# Fitting a minibinder to a bacterial ferritin-like protein

The binder covers a largely hydrophobic stretch of helices and adjoining loop on a bacterial ferritin-like domain-containing protein. All structures and binding effects described here come from computation, and none has been measured.

Target sequence: MAKRATKSTKHDVKQELIDGLNEDLNLELEAVLRYLYHSASATGLLGHELREELKADIVGEMNHAVFLADKITALGGELDIKPSMPKKVRTAREMMKIDIAAERQVIANYTARIAQAQECGDRGLAIRLEDMLADETDHAEALERLGR

Starting binder, 73 residues: MFKTYEELKKEHEETGEEYLSPTQGILYEALAKKVKDNPEIQKFLYDAAALMYEKANGDPEKAEELRKKAEEL

A model of the two together, with the target as the first chain:
């Protein structure tokens, strides 16, 4: 009856949430790799400032990845770990543009994920994702300030 | 140039929340295996994974294995 149809619909939304969390996990892992590579190769005055900003963020991005991984498995999903390697770029300004764009993509993903968590009735997840979204917003704004 | 994981962790604690999870070791090791073109970055990731396997996972034999990989880089 109606209760059975509701259960089936909720399962479909849960799988969409799991798939999205895996996408977000890989973006966070890509950020860790990218920050390490950019930190290693950035030069000049802007490069020094960029290195300090990115190194401060690496542990936080890994903590985001750990939360996502643990949540995926708690939901009964499987981890799909496949981060892309960062592209080689030459200048700190190019690195910063890439890092800002990636932060914006993560912010957009978390915005959509928060809505999915709410649709699943998982308010705890939605709240945690909002905190992570705020962290990523801070990262993007800090990088934008360096670029001015 | 590169800070150790402990140094980065301390800086994060001053700017945000931090916790230890057995999953950290798994993720750092997975990243270390993908980094083949930069020994310094690969060493950092193996060292971070080893620390997590020792502290969070309780697996000192795995941690020593990873430390040996890092030392060879």
């Amino acid at each position: 009856m109606a209760k059975r149809a509701t259960k089936s619909t909720k399962h479909d939304v849960k799988q969409e949430l799991i798939d999205g969390l895996n996408e977000d996990l890989n973006l966070e892992l890509e950020a860790v790799l990218r920050y390490l590579y950019h930190s290693a190769s950035a030069t000049g005055l802007l490069g020094h400032e960029l290195r300090e900003e990115l190194k401060a963020d690496i542990v936080g991005e890994m903590n985001h990845a750990v939360f996502l991984a643990d949540k995926i498995t708690a939901l009964g999903g499987e981890l799909d770990i496949k981060p892309s390697m960062p592209k080689k770029v030459r200048t700190a300004r190019e690195m910063m543009k890439i890092d800002i764009a990636a932060e914006r993509q993560v912010i957009a993903n978390y915005t959509a994920r928060i809505a999915q968590a709410q649709e699943c009735g998982d308010r705890g997840l939605a709240i945690r994702l909002e905190d992570m979204l705020a962290d990523e917003t801070d990262h993007a704004e800090a990088l934008e300030r360096l670029g001015r | 140039m590169f800070k150790t994981y402990e140094e980065l962790k301390k800086e994060h604690e001053e700017t945000g929340e931090e916790y230890l999870s057995p999953t950290q070791g798994i993720l750092y090791e997975a990243l270390a295996k993908k980094v083949k073109d930069n020994p310094e970055i690969q060493k950092f990731l193996y060292d971070a994974a080893a620390l997590m396997y020792e502290k969070a996972n309780g697996d000192p034999e795995k941690a020593e294995e990873l430390r040996k990989k890092a030392e060879e880089l």

The target surface includes L29, V32, L33, L36 and Y37 on one side, M62, N63, A65, V66 and D70 on the other, and loop residues I81, P83 and M85. Every swap is in the binder. Each trial modifies the reference, the best design so far, and is compared with it.

## Trial 1: L8->A, E17->N, K34->H

What do these three swaps do together? They are predicted to be tolerated, and the reference stays. A8 gives up leucine's contacts with target K55 and V59, while N17 only grazes target N63. H34 still meets target P83 but loses lysine's backbone hydrogen bond there and its contact with target M85, suggesting these are dispensable here.

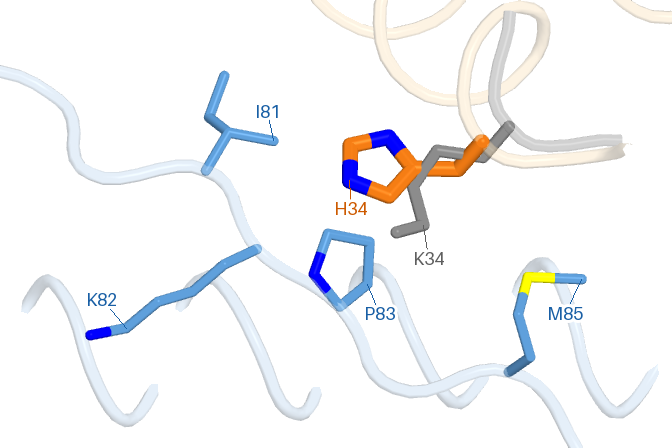
K34->H beside target I81, P83 and M85, with the old side chain gray, the new one orange and target residues blue. In every panel, a dashed line is a polar contact in that particular model; the discussion ignores those that don't recur across predictions.

## Trial 2: Q24->K, L31->A

How does this pair in the second helix fare? Predicted binding is about the same, so neither swap is kept. K24 retains glutamine's contact with target V66, adds M62 and hydrogen-bonds to N63. A31 reaches only target L33, where leucine also covered L29 and V32. A gain may be offsetting a loss.

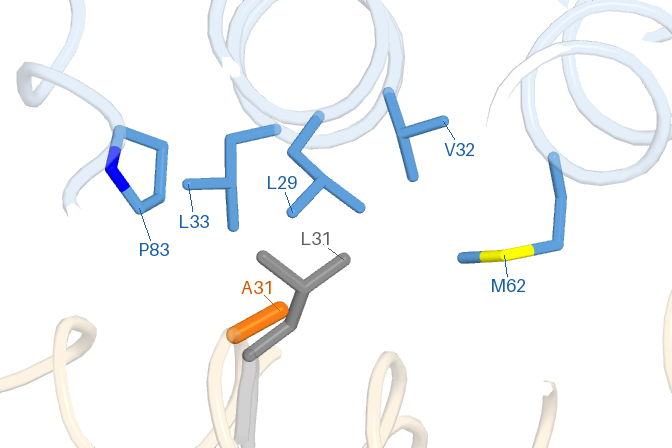
L31->A with target L29, V32 and L33.

## Trial 3: E11->F, Y19->F, Y28->F

What comes of three phenylalanines? The set is predicted to be tolerated, leaving the reference unchanged. F11 gains contact with target V59, and position 19 shifts from target V66 to V59. F28 rests against target M62 as tyrosine did, so that contact appears not to need the hydroxyl.

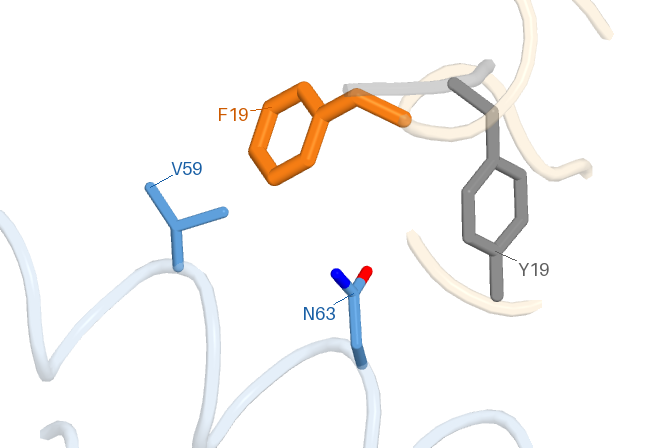
Y19->F near target V59 and N63, with the old binder laid onto the new pose.

## Trial 4: K3->L, T23->V

Do two nonpolar replacements matter? They are predicted to be neutral and are not carried forward. L3 lies against target K55, which lysine only brushed. V23, shaped like threonine but lacking its hydroxyl, trades a hydrogen bond to target D70 for contact with V66, perhaps an even exchange.

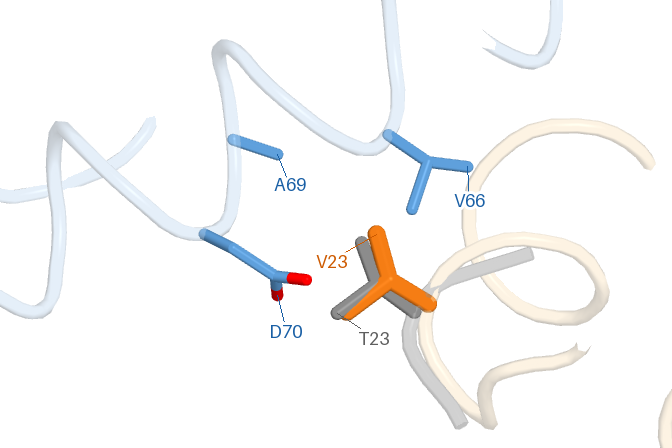
T23->V with target V66, A69 and D70.

## Trial 5: Y19->F, K34->Q, D37->E

Where do these swaps leave the design? It is neither a better nor a poorer predicted binder, and the reference stands. F19 leaves target V66, Q34 keeps only target P83, and E37 loses aspartate's hydrogen bond and contact with target Y37. A new salt bridge from binder E11 to target K55 may compensate.

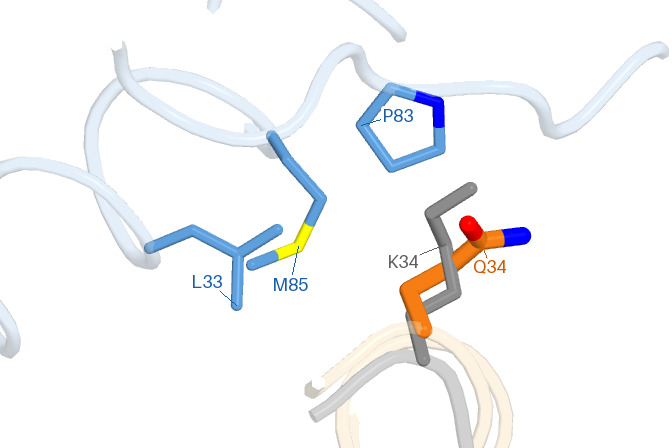
K34->Q with target L33, P83 and M85.

## Trial 6: Y19->E, A48->L

What follows from changing a loop and the third helix? The result is a better predicted binder and becomes the reference, carrying both swaps. E19 drops tyrosine's contact with target V66, and position 48 has no lasting target contact before or after.

Elsewhere, binder Y5 replaces F2 against target L36 and hydrogen-bonds to its backbone, while binder T4 meets target K55. Leucine favors helices and might steady the fold, but the contacts do not explain the gain or assign it to either swap.

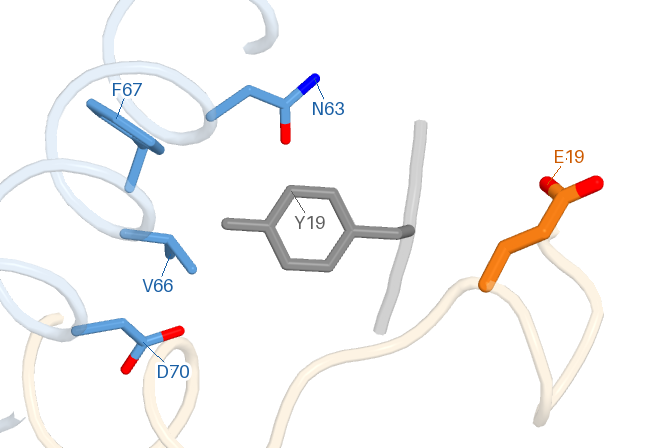
Y19->E near target N63, V66, F67 and D70.

## Trial 7: L8->F, A30->Y

How are two added rings received? They are predicted to be damaging and are discarded. F8 touches target I58 and V59, where leucine touched K55 and I58. Y30 meets target I81, as alanine already did, and binder Y5 loses target L36. The extra bulk may disturb the fit, though neither swap is tested alone.

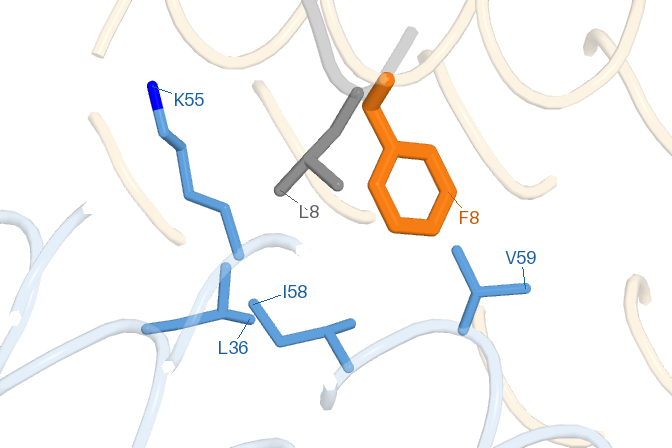
L8->F with target L36, K55, I58 and V59.

## Trial 8: L27->V, D37->K

What happens with a shorter side chain and a reversed charge? The design is a much poorer predicted binder, so the reference stays. Binder L27 nestles among target L29, M62, A65 and V66, whereas valine only skims L29 and A69. K37 loses target Y37, as does binder V35. Since losing the position 37 contact was tolerated in trial 5, the underfilled hydrophobic patch is the likelier cause, although the charge may contribute.

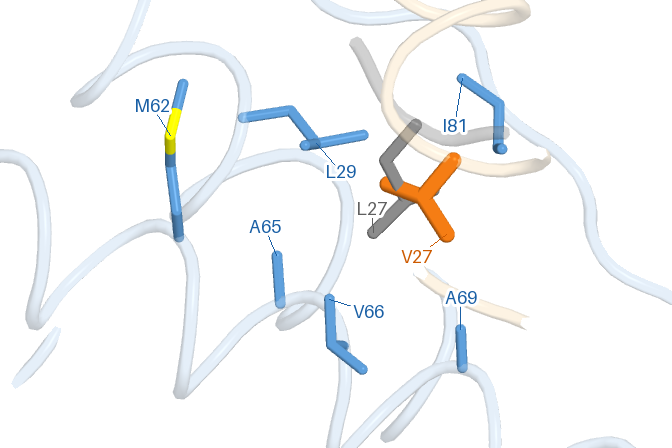
L27->V among target L29, M62, A65, V66, A69 and I81.

## Trial 9: M52->Q, L66->F

Do swaps in the third and fourth helices register? Together they are predicted to be tolerated, but are not adopted. Neither binder position holds a target contact before or after. Binder F2 replaces Y5 against target L36, suggesting that the binder's N-terminal end has comparable alternative arrangements.

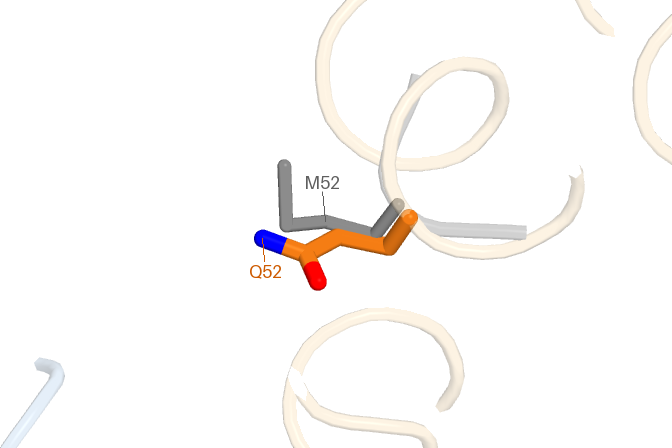
M52->Q, with no target residue close enough to be drawn.

## Trial 10: L27->Y, L31->E, V35->Y

What is the effect of replacing three aliphatic residues? It is predicted to be severely damaging, and the swaps are dropped. In the reference, binder L27 covers the patch around target M62, L31 covers target L29, V32 and L33, and V35 meets target Y37. The variant cannot be placed reliably, so its contacts are unknown. Crowding by the rings and burial of glutamate's charge are plausible causes.

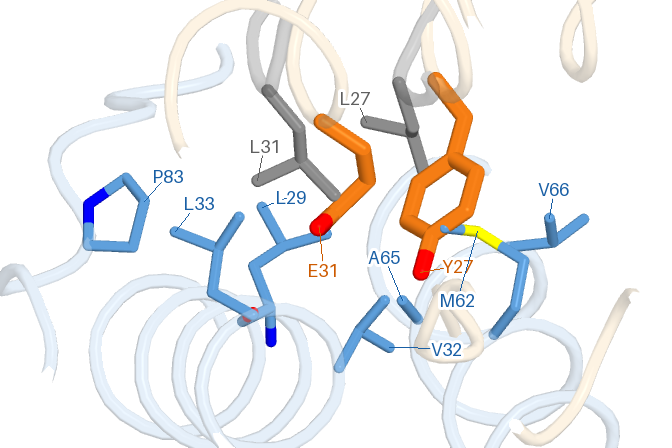
L27->Y and L31->E laid onto the earlier design's pose, near target L29, V32, L33 and M62.

## Trial 11: F44->H, D47->S, M52->Q

How does the third helix take these swaps? Predicted binding is essentially unchanged, and so is the reference. H44 only brushes target L36, which phenylalanine lay against, while positions 47 and 52 remain off the interface. Binder I41 and L45 also cover target L36 in the reference, which may cushion the loss.

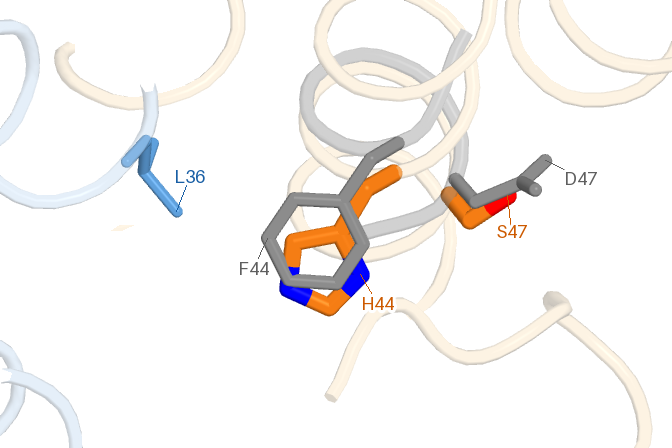
F44->H and D47->S, with target L36.

## Trial 12: E11->R, V35->Y, L45->M

What do these three replacements bring? They make a far poorer predicted binder and are set aside. R11 hydrogen-bonds to the backbone of target K55, where glutamate only grazed V59, and M45 keeps leucine's contact with target L36. Y35 abandons target Y37 for L33, M85 and P86, while binder L31 loses target V32. The large ring may unsettle neighboring contacts, but its effect is not isolated.

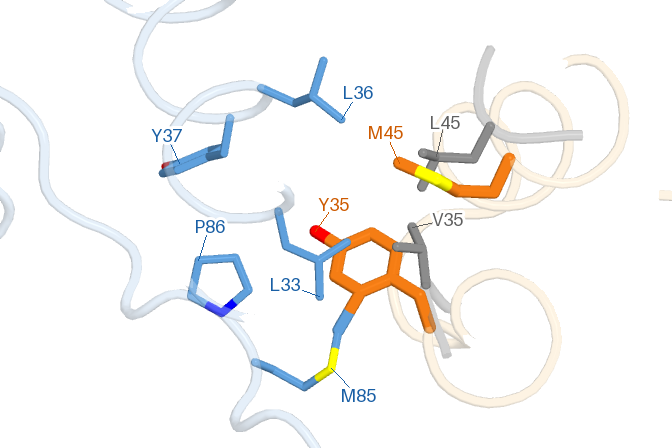
V35->Y and L45->M with target L33, L36, Y37, M85 and P86.

## Trial 13: E18->I, Q24->K, D47->S

How do these swaps perform together? The combination is predicted to be advantageous, and all three enter the new reference. K24 keeps glutamine's contacts with target M62 and V66 and adds a hydrogen bond to N63, fitting lysine's nonpolar stem and polar tip. Positions 18 and 47 make no lasting target contact before or after. Q24->K and D47->S each appeared earlier in neutral combinations, so no single swap earns the credit.

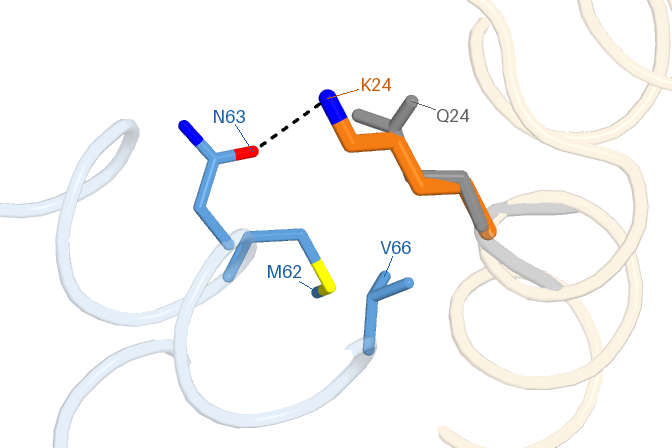
Q24->K with target M62, N63 and V66.

## Trial 14: T23->Y, Y28->W, V35->M

What results from enlarging three interface residues? The set is predicted to be strongly damaging and is not kept. Y23 leaves target V66 and hydrogen-bonds to T73 instead of D70. W28 adds target V32 to its M62 contact. M35 moves from target Y37 to L33, and binder D37 exchanges target Y37 for a salt bridge with K88. The new contacts apparently cannot make up for the disturbed ones.

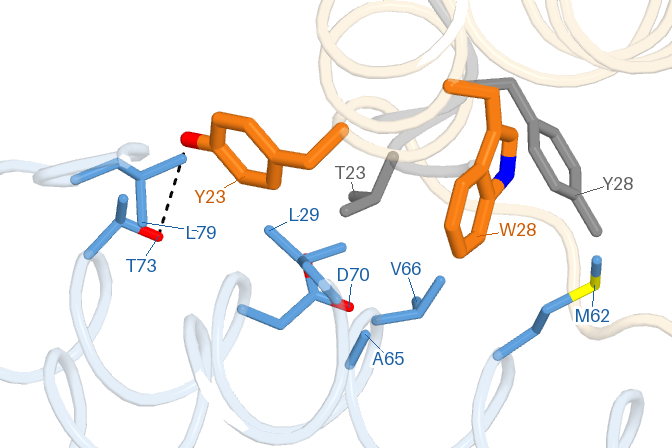
T23->Y and Y28->W near target M62, V66, D70 and T73.

## Trial 15: E19->R, I41->V, F44->M

How does this trio compare? It is a poorer predicted binder, and the reference holds. R19 grazes target N63 much as glutamate did. The smaller V41 still touches target L36 and Y37, but M44 loses phenylalanine's contact with L36. Because H44 was tolerated, that loss alone is a weak explanation; trimming position 41 as well, or reversing the charge at 19, may matter.

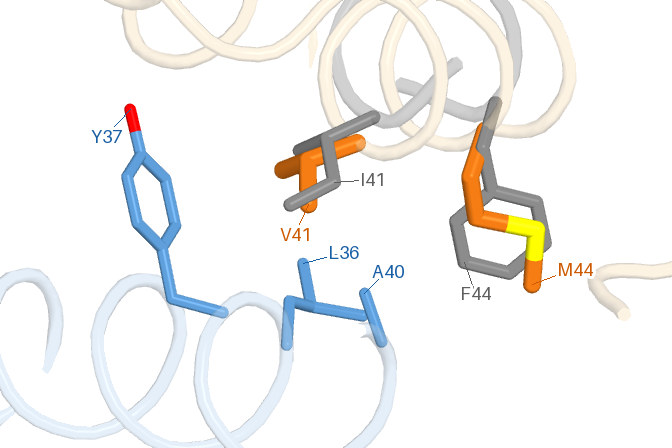
I41->V and F44->M with target L36, Y37 and A40.

## Trial 16: V35->F, D37->F

What do two phenylalanines do in this loop? The pair is predicted to be damaging and is left out. F35 turns from target Y37 to L33, M85 and P86. F37 touches target Y37, M85, P86 and K88 but cannot form aspartate's hydrogen bond. Binder N38 also loses target Y37, so broader contact seems to cost the loop its original fit.

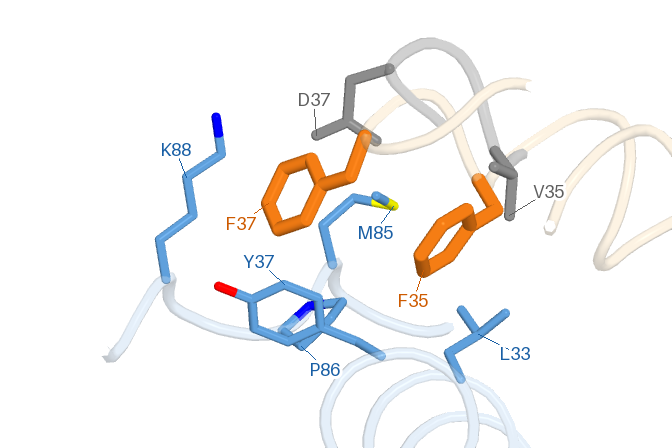
D37->F and V35->F with target L33, Y37, M85, P86 and K88.

## The resulting design

The best design is the reference from trial 13, carrying E18->I, Y19->E, Q24->K, D47->S and A48->L. It is a far better predicted binder than the start, and its interface is modelled with confidence.

Final binder: MFKTYEELKKEHEETGEIELSPTKGILYEALAKKVKDNPEIQKFLYSLAALMYEKANGDPEKAEELRKKAEEL

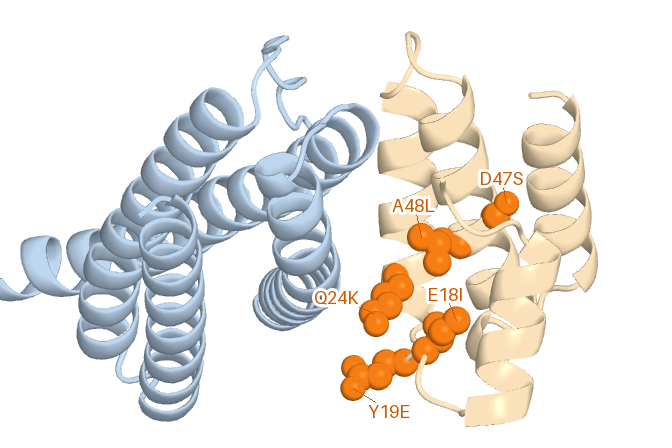
The final complex, with the target pale blue, the binder pale orange and side chains that differ from the start as orange spheres.

## What this target wants

The predictions favor a binder helix with well-fitted hydrophobic side chains: L27 among target L29, M62, A65 and V66, L31 over target L29, V32 and L33, and tyrosine or phenylalanine at 28 against target M62. Alongside them, binder T23 and K24 suit the polar target residues D70 and N63, although valine at 23 is tolerated in combination.

They also favor a compact V35 with binder D37 and N38 around target Y37, and nonpolar I41, F44 and L45 over target L36. Binder positions 34 and 44 allow some variation.

The swaps to avoid, on these predictions, are replacing binder L27 with valine or tyrosine, enlarging V35 and, more tentatively, putting a charge at 31 or rings at 8 and 30. Each comes only in combinations, so these cautions are inferences, but every variant that alters L27 or V35 is a poorer predicted binder, even when it makes new contacts.